The target was a bacterial nucleotidyltransferase.

Target sequence: MNMPYGLLERDLEHILAAVKSLPEISQLVLFGSRAKGNFKTGSDVDLAIKGAEVNYETALKLAEILNEEKPLPYFFDVVHYEGVTEPRLIEHIDRVGVVLYSKDALRK

Starting minibinder sequence: MSIEETKEELRLLLRMYAEHPENAKEIRNGIAGVAYDFGMPPFIFKKMVKLVRNGRLEDAEKLLDEYFKSIQ

Predicted structure:
């Protein structure tokens, strides 16, 4: 049983359940050291969320669920992709980002 | 690392987390790594981190001490 990006499969299921509880999120993208493959045990899980109705509050709520409500052994940083203004961060996410979830991927 | 060494490493990291906001993310991740490798439950080490983030270092150290007493 593989642990891609250092994430247990059952933990990924918890992450996806949290994302699905916020239906405005249309896509979840992993970035940062875990997406690059140079992470350590304690490394953050860096997540970008996309969606036409996603905003700053959406990202805060997802981060709260993942960091404080779910029994997950990781710390999560969540950004609203469309609200990012730092060019280096945008380029990083676009270059290394791994799509973990797309709302309509299986039906399209 | 021994139980006592792990506890003291976590104490140092909690104090560094309180004292060095410019390095907070790296230090918090260090706490997570040590705690995870030891087998500390996530809700315990995340509560310690939250306490320190809220200016409550002494309460975080008390929780650390209480946790390690509970497993001995």
């Amino acid at each position: 049983m593989n642990m891609p990006y250092g994430l247990l499969e059952r933990d990924l299921e918890h992450i996806l359940a949290a994302v699905k509880s916020l239906p405005e999120i249309s896509q979840l993208v992993l970035f940062g050291s875990r997406a690059k493959g140079n992470f350590k045990t304690g490394s953050d899980v860096d997540l970008a969320i996309k969606g036409a109705e996603v905003n700053y509050e959406t990202a805060l709520k997802l981060a709260e669920i993942l960091n404080e409500e779910k029994p997950l052994p990781y710390f999560f940083d969540v950004v609203h992709y469309e609200g990012v203004t730092e060019p280096r961060l945008i380029e990083h996410i676009d270059r290394v980002g791994v799509v973990l979830y797309s709302k309509d991927a299986l039906r399209k | 690392m021994s139980i006592e060494e792990t506890k003291e490493e976590l104490r140092l990291l909690l104090r560094m987390y309180a004292e060095h906001p410019e390095n907070a993310k790296e230090i918090r991740n260090g706490i997570a790594g040590v705690a995870y490798d030891f087998g500390m439950p996530p809700f315990i080490f995340k509560k310690m981190v939250k306490l320190v983030r809220n200016g409550r270092l002494e309460d975080a150290e008390k929780l650390l001490d209480e946790y390690f007493k509970s497993i001995q």

All structures and outcomes described here came from computation, and none was measured by experiment.

## Variant 1

When introduced into the binder, Phe43Leu + Arg53Lys improved predicted binding. Both positions lay in helix 3. Phe43 had made no lasting contact, whereas the smaller Leu43 settled against target Pro71. Lys53 gave up the salt bridge that arginine had formed with target Glu68. The new nonpolar contact may have outweighed that loss, although the substitutions were not tested separately. Both were carried forward.

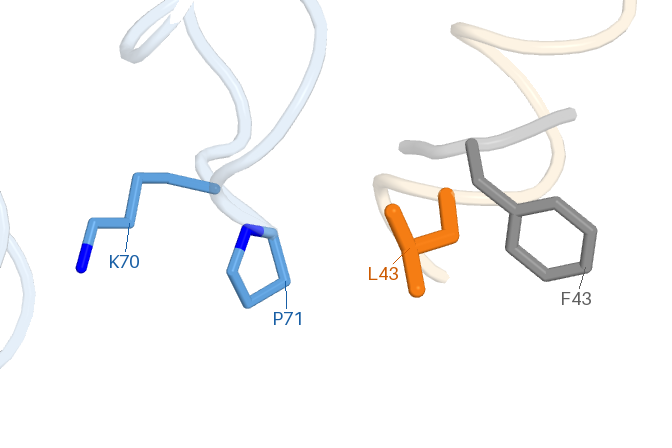
Phe43Leu beside target Lys70 and Pro71, with the old side chain in gray, the new one in orange and target residues in blue. Dashes in these pictures mark polar contacts in a single prediction; only those that persist from model to model count as bonds in the text.

## Variant 2

The modelled interaction between the target and the Asp37His + Pro42Met variant suffered badly. In the best design so far, binder Pro42 in helix 3 had rested against target Pro71, Leu72 and Pro73, while binder Asp37 in helix 2 had grazed target Thr41. The variant could not be placed reliably on the target, so there were no new contacts to explain the result. The pair was discarded.

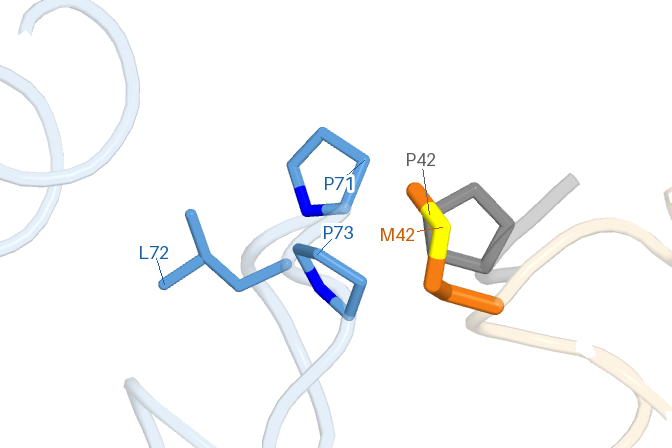
Pro42Met with target Pro71, Leu72 and Pro73.

## Variant 3

For Lys46Ile, the prediction was a probable large impairment. Binder Lys46 in helix 3 had hydrogen-bonded to the backbone of target Leu66, Leu72 and Tyr74 and lain against target Phe75. Isoleucine, whose side chain cannot donate hydrogen bonds, only leaned on target Pro73 and Tyr74.

The binder also shifted. It found some new contacts, but its Asn29 lost target Gly42 and Asp44, and its Ala32 left target Phe75. Lysine, which was retained, probably held the pose by tying its amino group to backbone carbonyls.

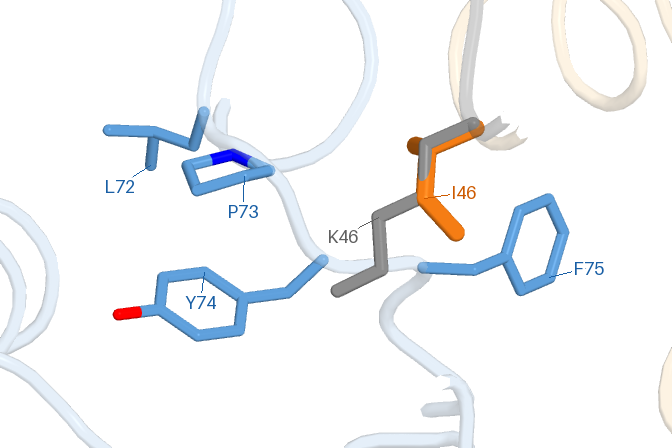
Lys46Ile near target Leu72, Pro73, Tyr74 and Phe75, with the old binder laid onto the new pose.

## Variant 4

With Leu12Tyr + Asn29Gln + Asp37Leu engineered in, the binder was predicted to be a tighter partner. In helix 2, the longer Gln29 kept asparagine's contact with target Gly42 and hydrogen bond to target Asp44, and added packing against target Ser43 and Asp44. Leu37 sat against target Thr41, which aspartate had only brushed, plausibly because leucine suits threonine's methyl group. Binder position 12 in helix 1 stayed out of contact. All three substitutions were carried forward.

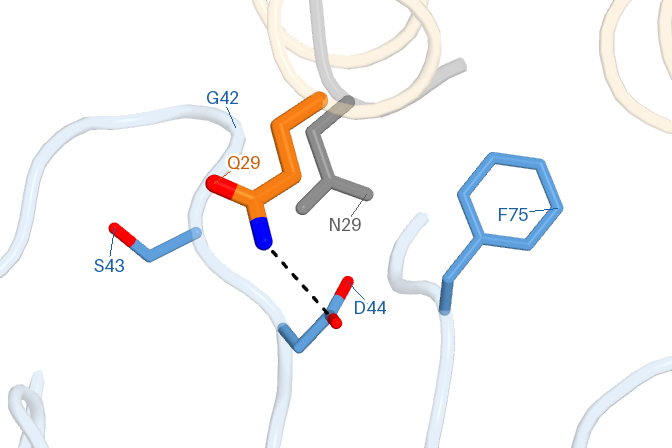
Asn29Gln with target Gly42, Ser43, Asp44 and Phe75.

## Variant 5

Following Glu9Lys + Gly30Glu, computed affinity increased relative to the best design so far. Neither binder position, 9 in helix 1 or 30 in helix 2, engaged the target consistently before or after, so contacts did not explain the gain. Glutamate favors a helix more than glycine does and might have steadied helix 2, but that remained conjecture. Both substitutions were kept.

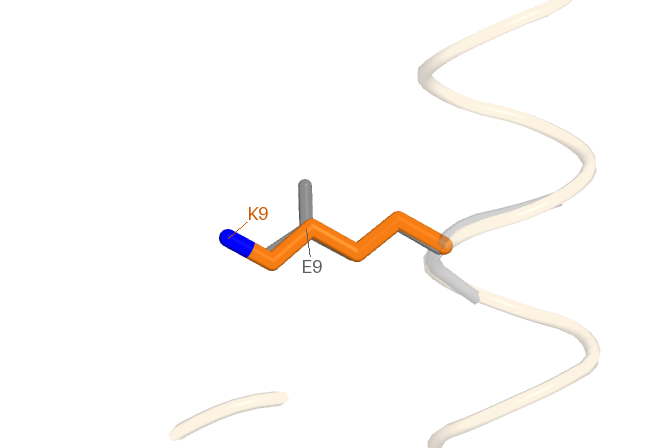
Glu9Lys, with no target residue close enough to be drawn.

## Variant 6

Incorporating His20Tyr left predicted affinity about the same. Position 20 lay in a binder loop, where neither ring formed a persistent contact with the target. The exchange apparently gave the interface little to gain or lose, and His20 stayed.

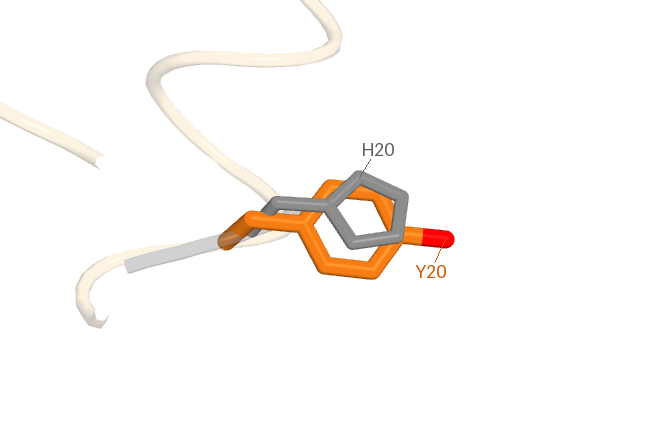
His20Tyr, with no target residue near enough to show.

## Variant 7

When introduced into the binder, Gln29Asn + Lys53Asp impaired modelled binding. Asn29 still touched target Gly42 and Ser43 but lost both its packing and its hydrogen bond with target Asp44. Binder position 53 had no regular partner as either lysine or aspartate. Contacts gained elsewhere, including a salt bridge from binder Arg28 to target Asp77, evidently did not compensate. The pair was dropped.

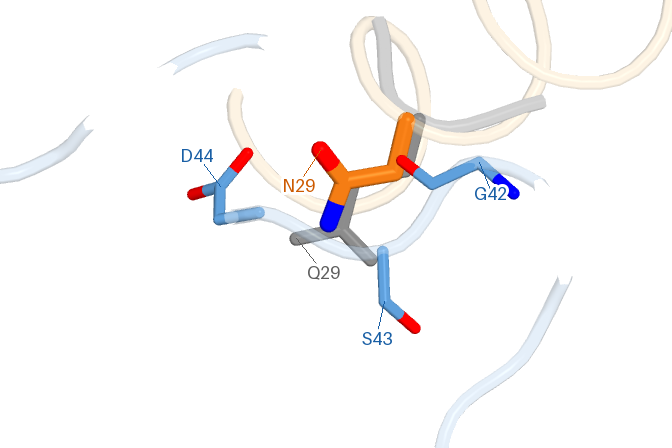
Gln29Asn with target Gly42, Ser43 and Asp44.

## Variant 8

The computed interaction between the target and the Gln29Asn + Phe38Pro + Met48Gln variant suffered greatly. Asn29 kept the hydrogen bond to target Asp44, but its packing shrank to target Gly42, and binder Leu37 lost target Thr41. Binder positions 38 and 48 were out of contact before and after. Proline lacks the backbone hydrogen that a helix needs, so Pro38 may have distorted helix 2, though its effect was not isolated. None of the three was kept.

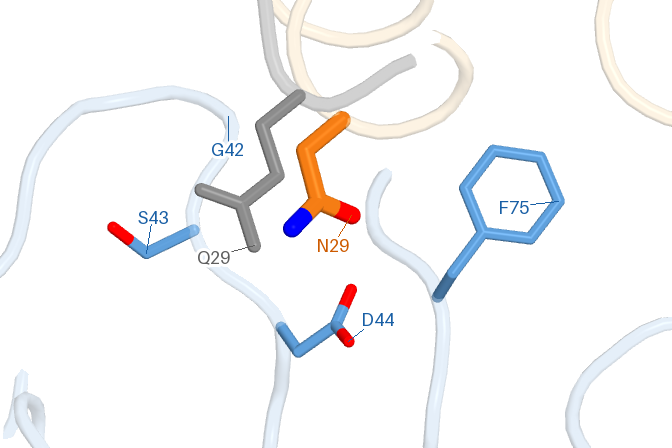
Gln29Asn with target Gly42, Ser43, Asp44 and Phe75.

## Variant 9

Gly33Ser + Val49Leu was computed to be a probable severe impairment. Binder Gly33 in helix 2 had skimmed target Thr41 and Gly42, and binder Val49 in helix 3 had pressed against target Phe75. Both substitutions added bulk where the proteins already met, so crowding was a reasonable inference, but no dependable structure of the complex emerged to confirm it. Glycine and valine stayed.

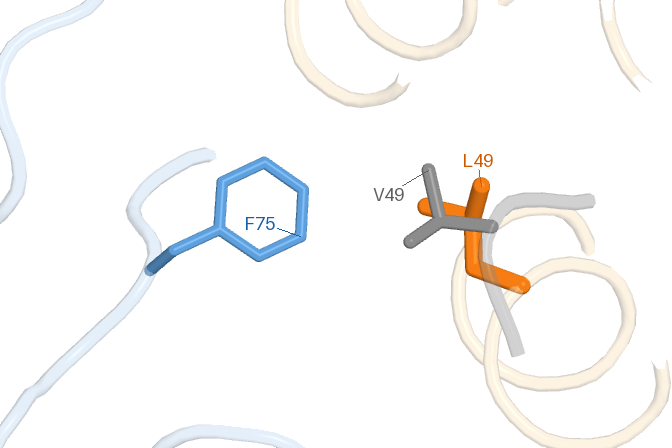
Val49Leu with target Phe75.

## Variant 10

With Lys50Leu engineered in, the binder was expected to be a looser partner. Lys50 in helix 3 had both lain against target Glu68 and formed a salt bridge with it. Leucine preserved the packing but had no charge to offer. Binder Arg28 gained a salt bridge to target Asp77, and binder Lys46 a contact with target Asn67, yet the net loss suggested that the charge pair at position 50 mattered. Lys50 was retained.

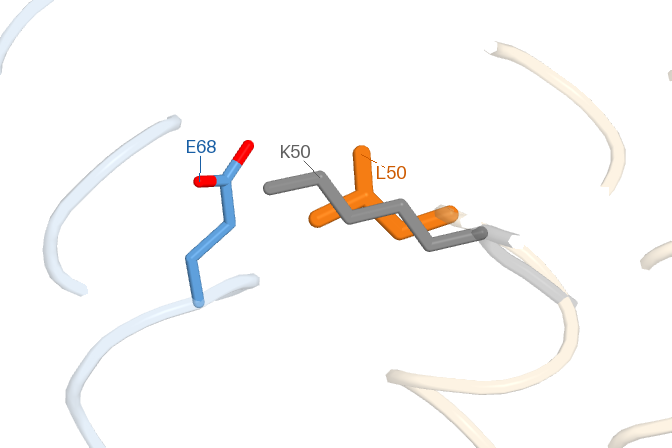
Lys50Leu with target Glu68.

## Variant 11

Following Lys25Asn + Phe45Gln, predicted affinity decreased from that of the best design so far. In helix 2, Asn25 lost the salt bridges that lysine had made with target Asp44 and Asp77. In helix 3, Phe45 had spanned target Pro73 and Phe75, whereas the polar Gln45 met only the latter. This variant could not show which loss was responsible, and both substitutions were set aside.

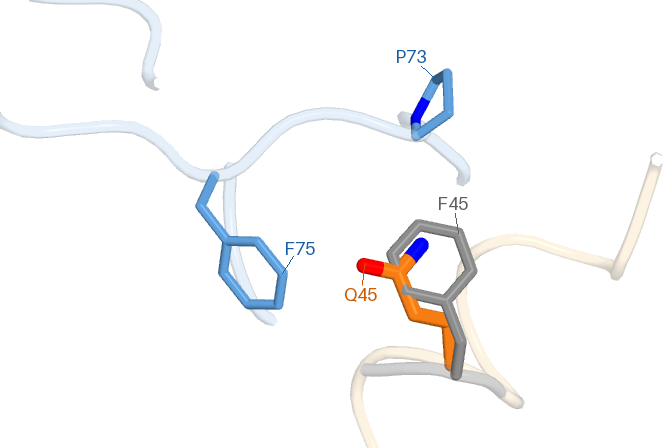
Phe45Gln with target Pro73 and Phe75.

## Variant 12

Incorporating Gln29Asn alone reduced computed affinity. Asn29 touched only target Gly42, giving up the packing against target Ser43 and Asp44 and the hydrogen bond to the latter. This reversal isolated one substitution from variant 4 and supported a contribution from glutamine. Both side chains end in an amide, so the extra methylene probably helped by reaching farther along the target loop. Gln29 stayed.

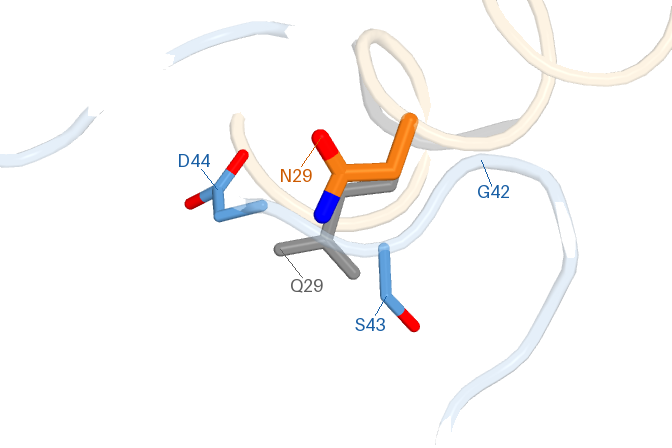
Gln29Asn beside target Gly42, Ser43 and Asp44.

## Variant 13

When introduced into the binder, Phe45Ile greatly impaired predicted binding. Isoleucine lost target Pro73 and made only glancing contact with target Phe75. Next door, binder Lys46 lost its hydrogen bond to the backbone of target Leu66. Hydrophobicity alone was apparently insufficient, since a short, branched side chain did not cover the surface that the broad aromatic ring had. Phe45 was retained.

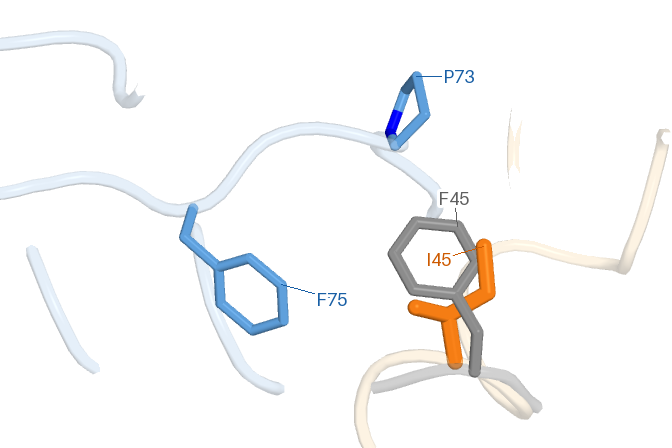
Phe45Ile with target Pro73 and Phe75.

## Variant 14

The predicted interaction between the target and the Gly33His + Lys46Phe variant suffered severely. No trustworthy binding arrangement was found, leaving only the old contacts as a guide. Phenylalanine could not replace the hydrogen bonds from binder Lys46 to the target backbone, and histidine put a ring where binder Gly33 had come close to target Thr41 and Gly42. Either substitution could have been responsible, and neither was kept.

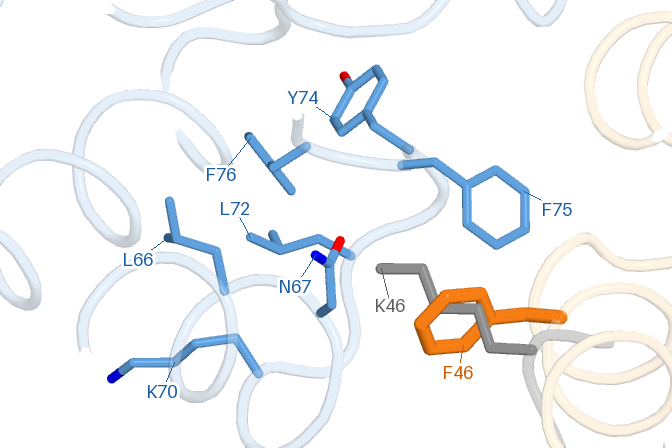
Lys46Phe amid target residues including Leu66, Leu72, Tyr74 and Phe75.

## Variant 15

For Lys25Gln + Ala32Glu, modelling indicated a probable major impairment. Binder Lys25 had paired with target Asp44 and Asp77, and binder Ala32 in helix 2 had fitted against target Phe75. A larger, charged glutamate would plausibly sit poorly against that ring. However, the variant's placement was too uncertain to read contacts from, and the two effects were not separated. The pair was discarded.

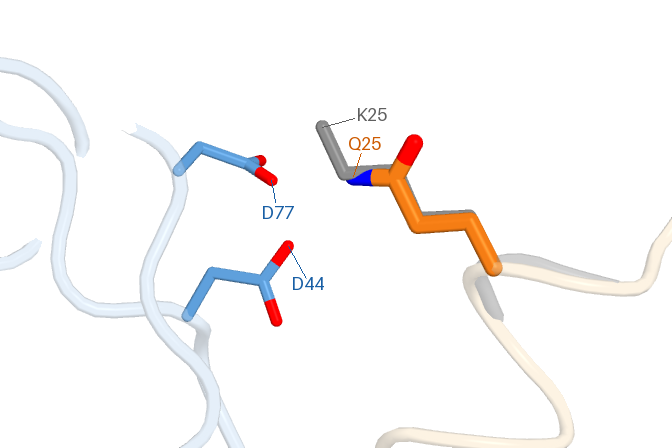
Lys25Gln near target Asp44 and Asp77, with the variant laid onto the earlier design's pose.

## Variant 16

With Pro42Tyr + Phe45Val engineered in, the binder was modelled as a looser partner. Tyr42 preserved proline's contacts with target Pro71, Leu72 and Pro73 and added a hydrogen bond to the backbone of target Pro71. Val45 lost target Pro73 and scarcely reached target Phe75. Among other rearrangements, binder Leu43 left target Pro71, and binder Lys46 lost its bond to target Leu66. The resemblance to Phe45Ile pointed toward the missing ring, without proving it. Neither substitution was kept.

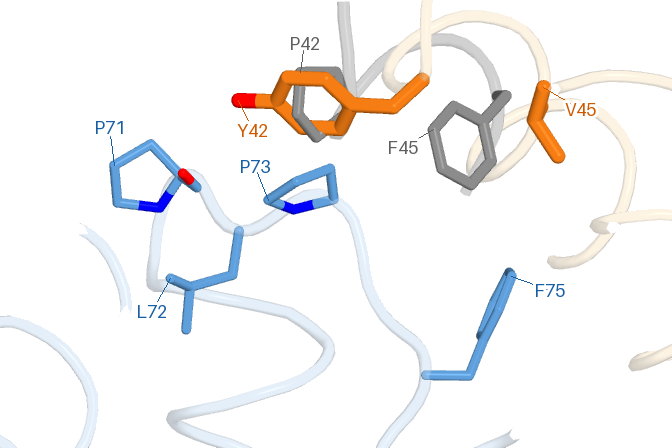
Pro42Tyr + Phe45Val with target Pro71, Leu72, Pro73 and Phe75.

## Variant 17

Following Tyr36Asn + Lys46Tyr, computed affinity fell far below that of the best design so far. Binder Tyr36 in helix 2 had lain across target Thr41 and Pro73, a span that asparagine was probably too short to cover. Tyr46 removed the amino group that had bonded to the target backbone. With no reliable model of the complex, both explanations remained tentative, and the pair was dropped.

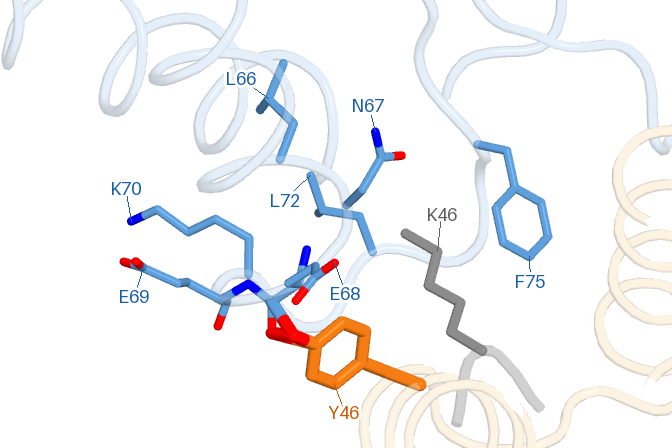
Lys46Tyr amid target residues including Leu66, Asn67, Leu72 and Phe75.

## Variant 18

Incorporating Lys25Asp boosted predicted affinity. The salt bridges from binder Lys25 to target Asp44 and Asp77 disappeared, and Asp25 made no lasting contact in their place. The contacts therefore did not explain the gain. The result cautioned against assuming that every modelled salt bridge helps, or that losing Lys25 accounted for variants 11 and 15. The substitution was carried forward.

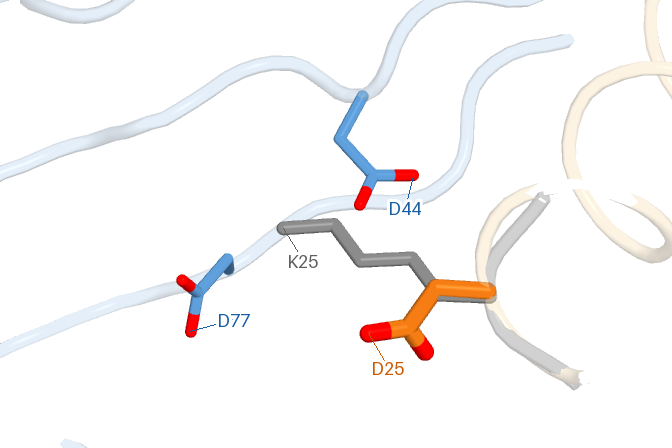
Lys25Asp with target Asp44 and Asp77.

## The final design

Variant 18 was the best design overall. It was predicted to bind far better than the starting minibinder, and its interface was modelled with confidence. It carried Glu9Lys + Leu12Tyr + Lys25Asp + Asn29Gln + Gly30Glu + Asp37Leu + Phe43Leu + Arg53Lys.

Final sequence: MSIEETKEKLRYLLRMYAEHPENADEIRQEIAGVAYLFGMPPLIFKKMVKLVKNGRLEDAEKLLDEYFKSIQ

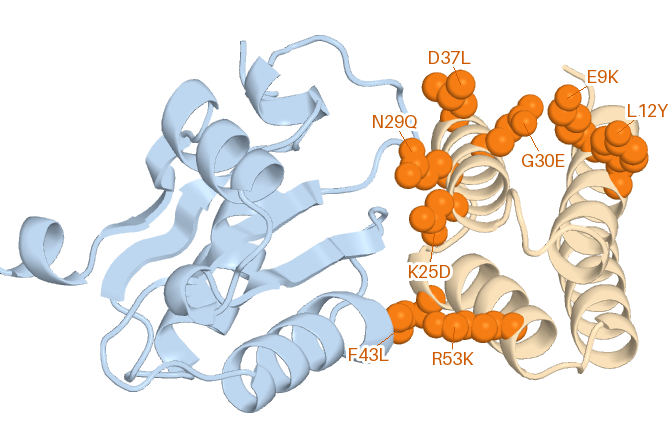
The whole final complex, with the target in pale blue, the binder in pale orange and side chains that differ from the start as orange spheres.

## What the predictions favored

The predictions favored a binder whose helices 2 and 3 surrounded target Pro73 and Phe75. In helix 3, the clearest preferences were lysine at position 46, donating hydrogen bonds to the target backbone, and a broad aromatic phenylalanine at 45. A positive side chain at 50 suited target Glu68. Binder Pro42, Leu43 and Val49 supplied further nonpolar packing, although none was tested alone.

In helix 2, glutamine was preferred to asparagine at position 29, where it reached along target Gly42, Ser43 and Asp44. The best design also had a small alanine at 32 against target Phe75, tyrosine at 36 across target Thr41 and Pro73, and leucine at 37 against target Thr41. Binder Arg28 paired with target Asp44 and lay against target Phe75, but was never varied. At position 25, aspartate was favored over lysine for reasons the contacts did not reveal.

The predictions argued against trading binder Lys46 or Lys50 for hydrophobic residues, removing the ring at 45 or shortening Gln29. Less certainly, because these substitutions came only in combinations, they also disfavored extra bulk at binder positions 32, 33 and 49, a small polar residue at 36, and proline within helix 2.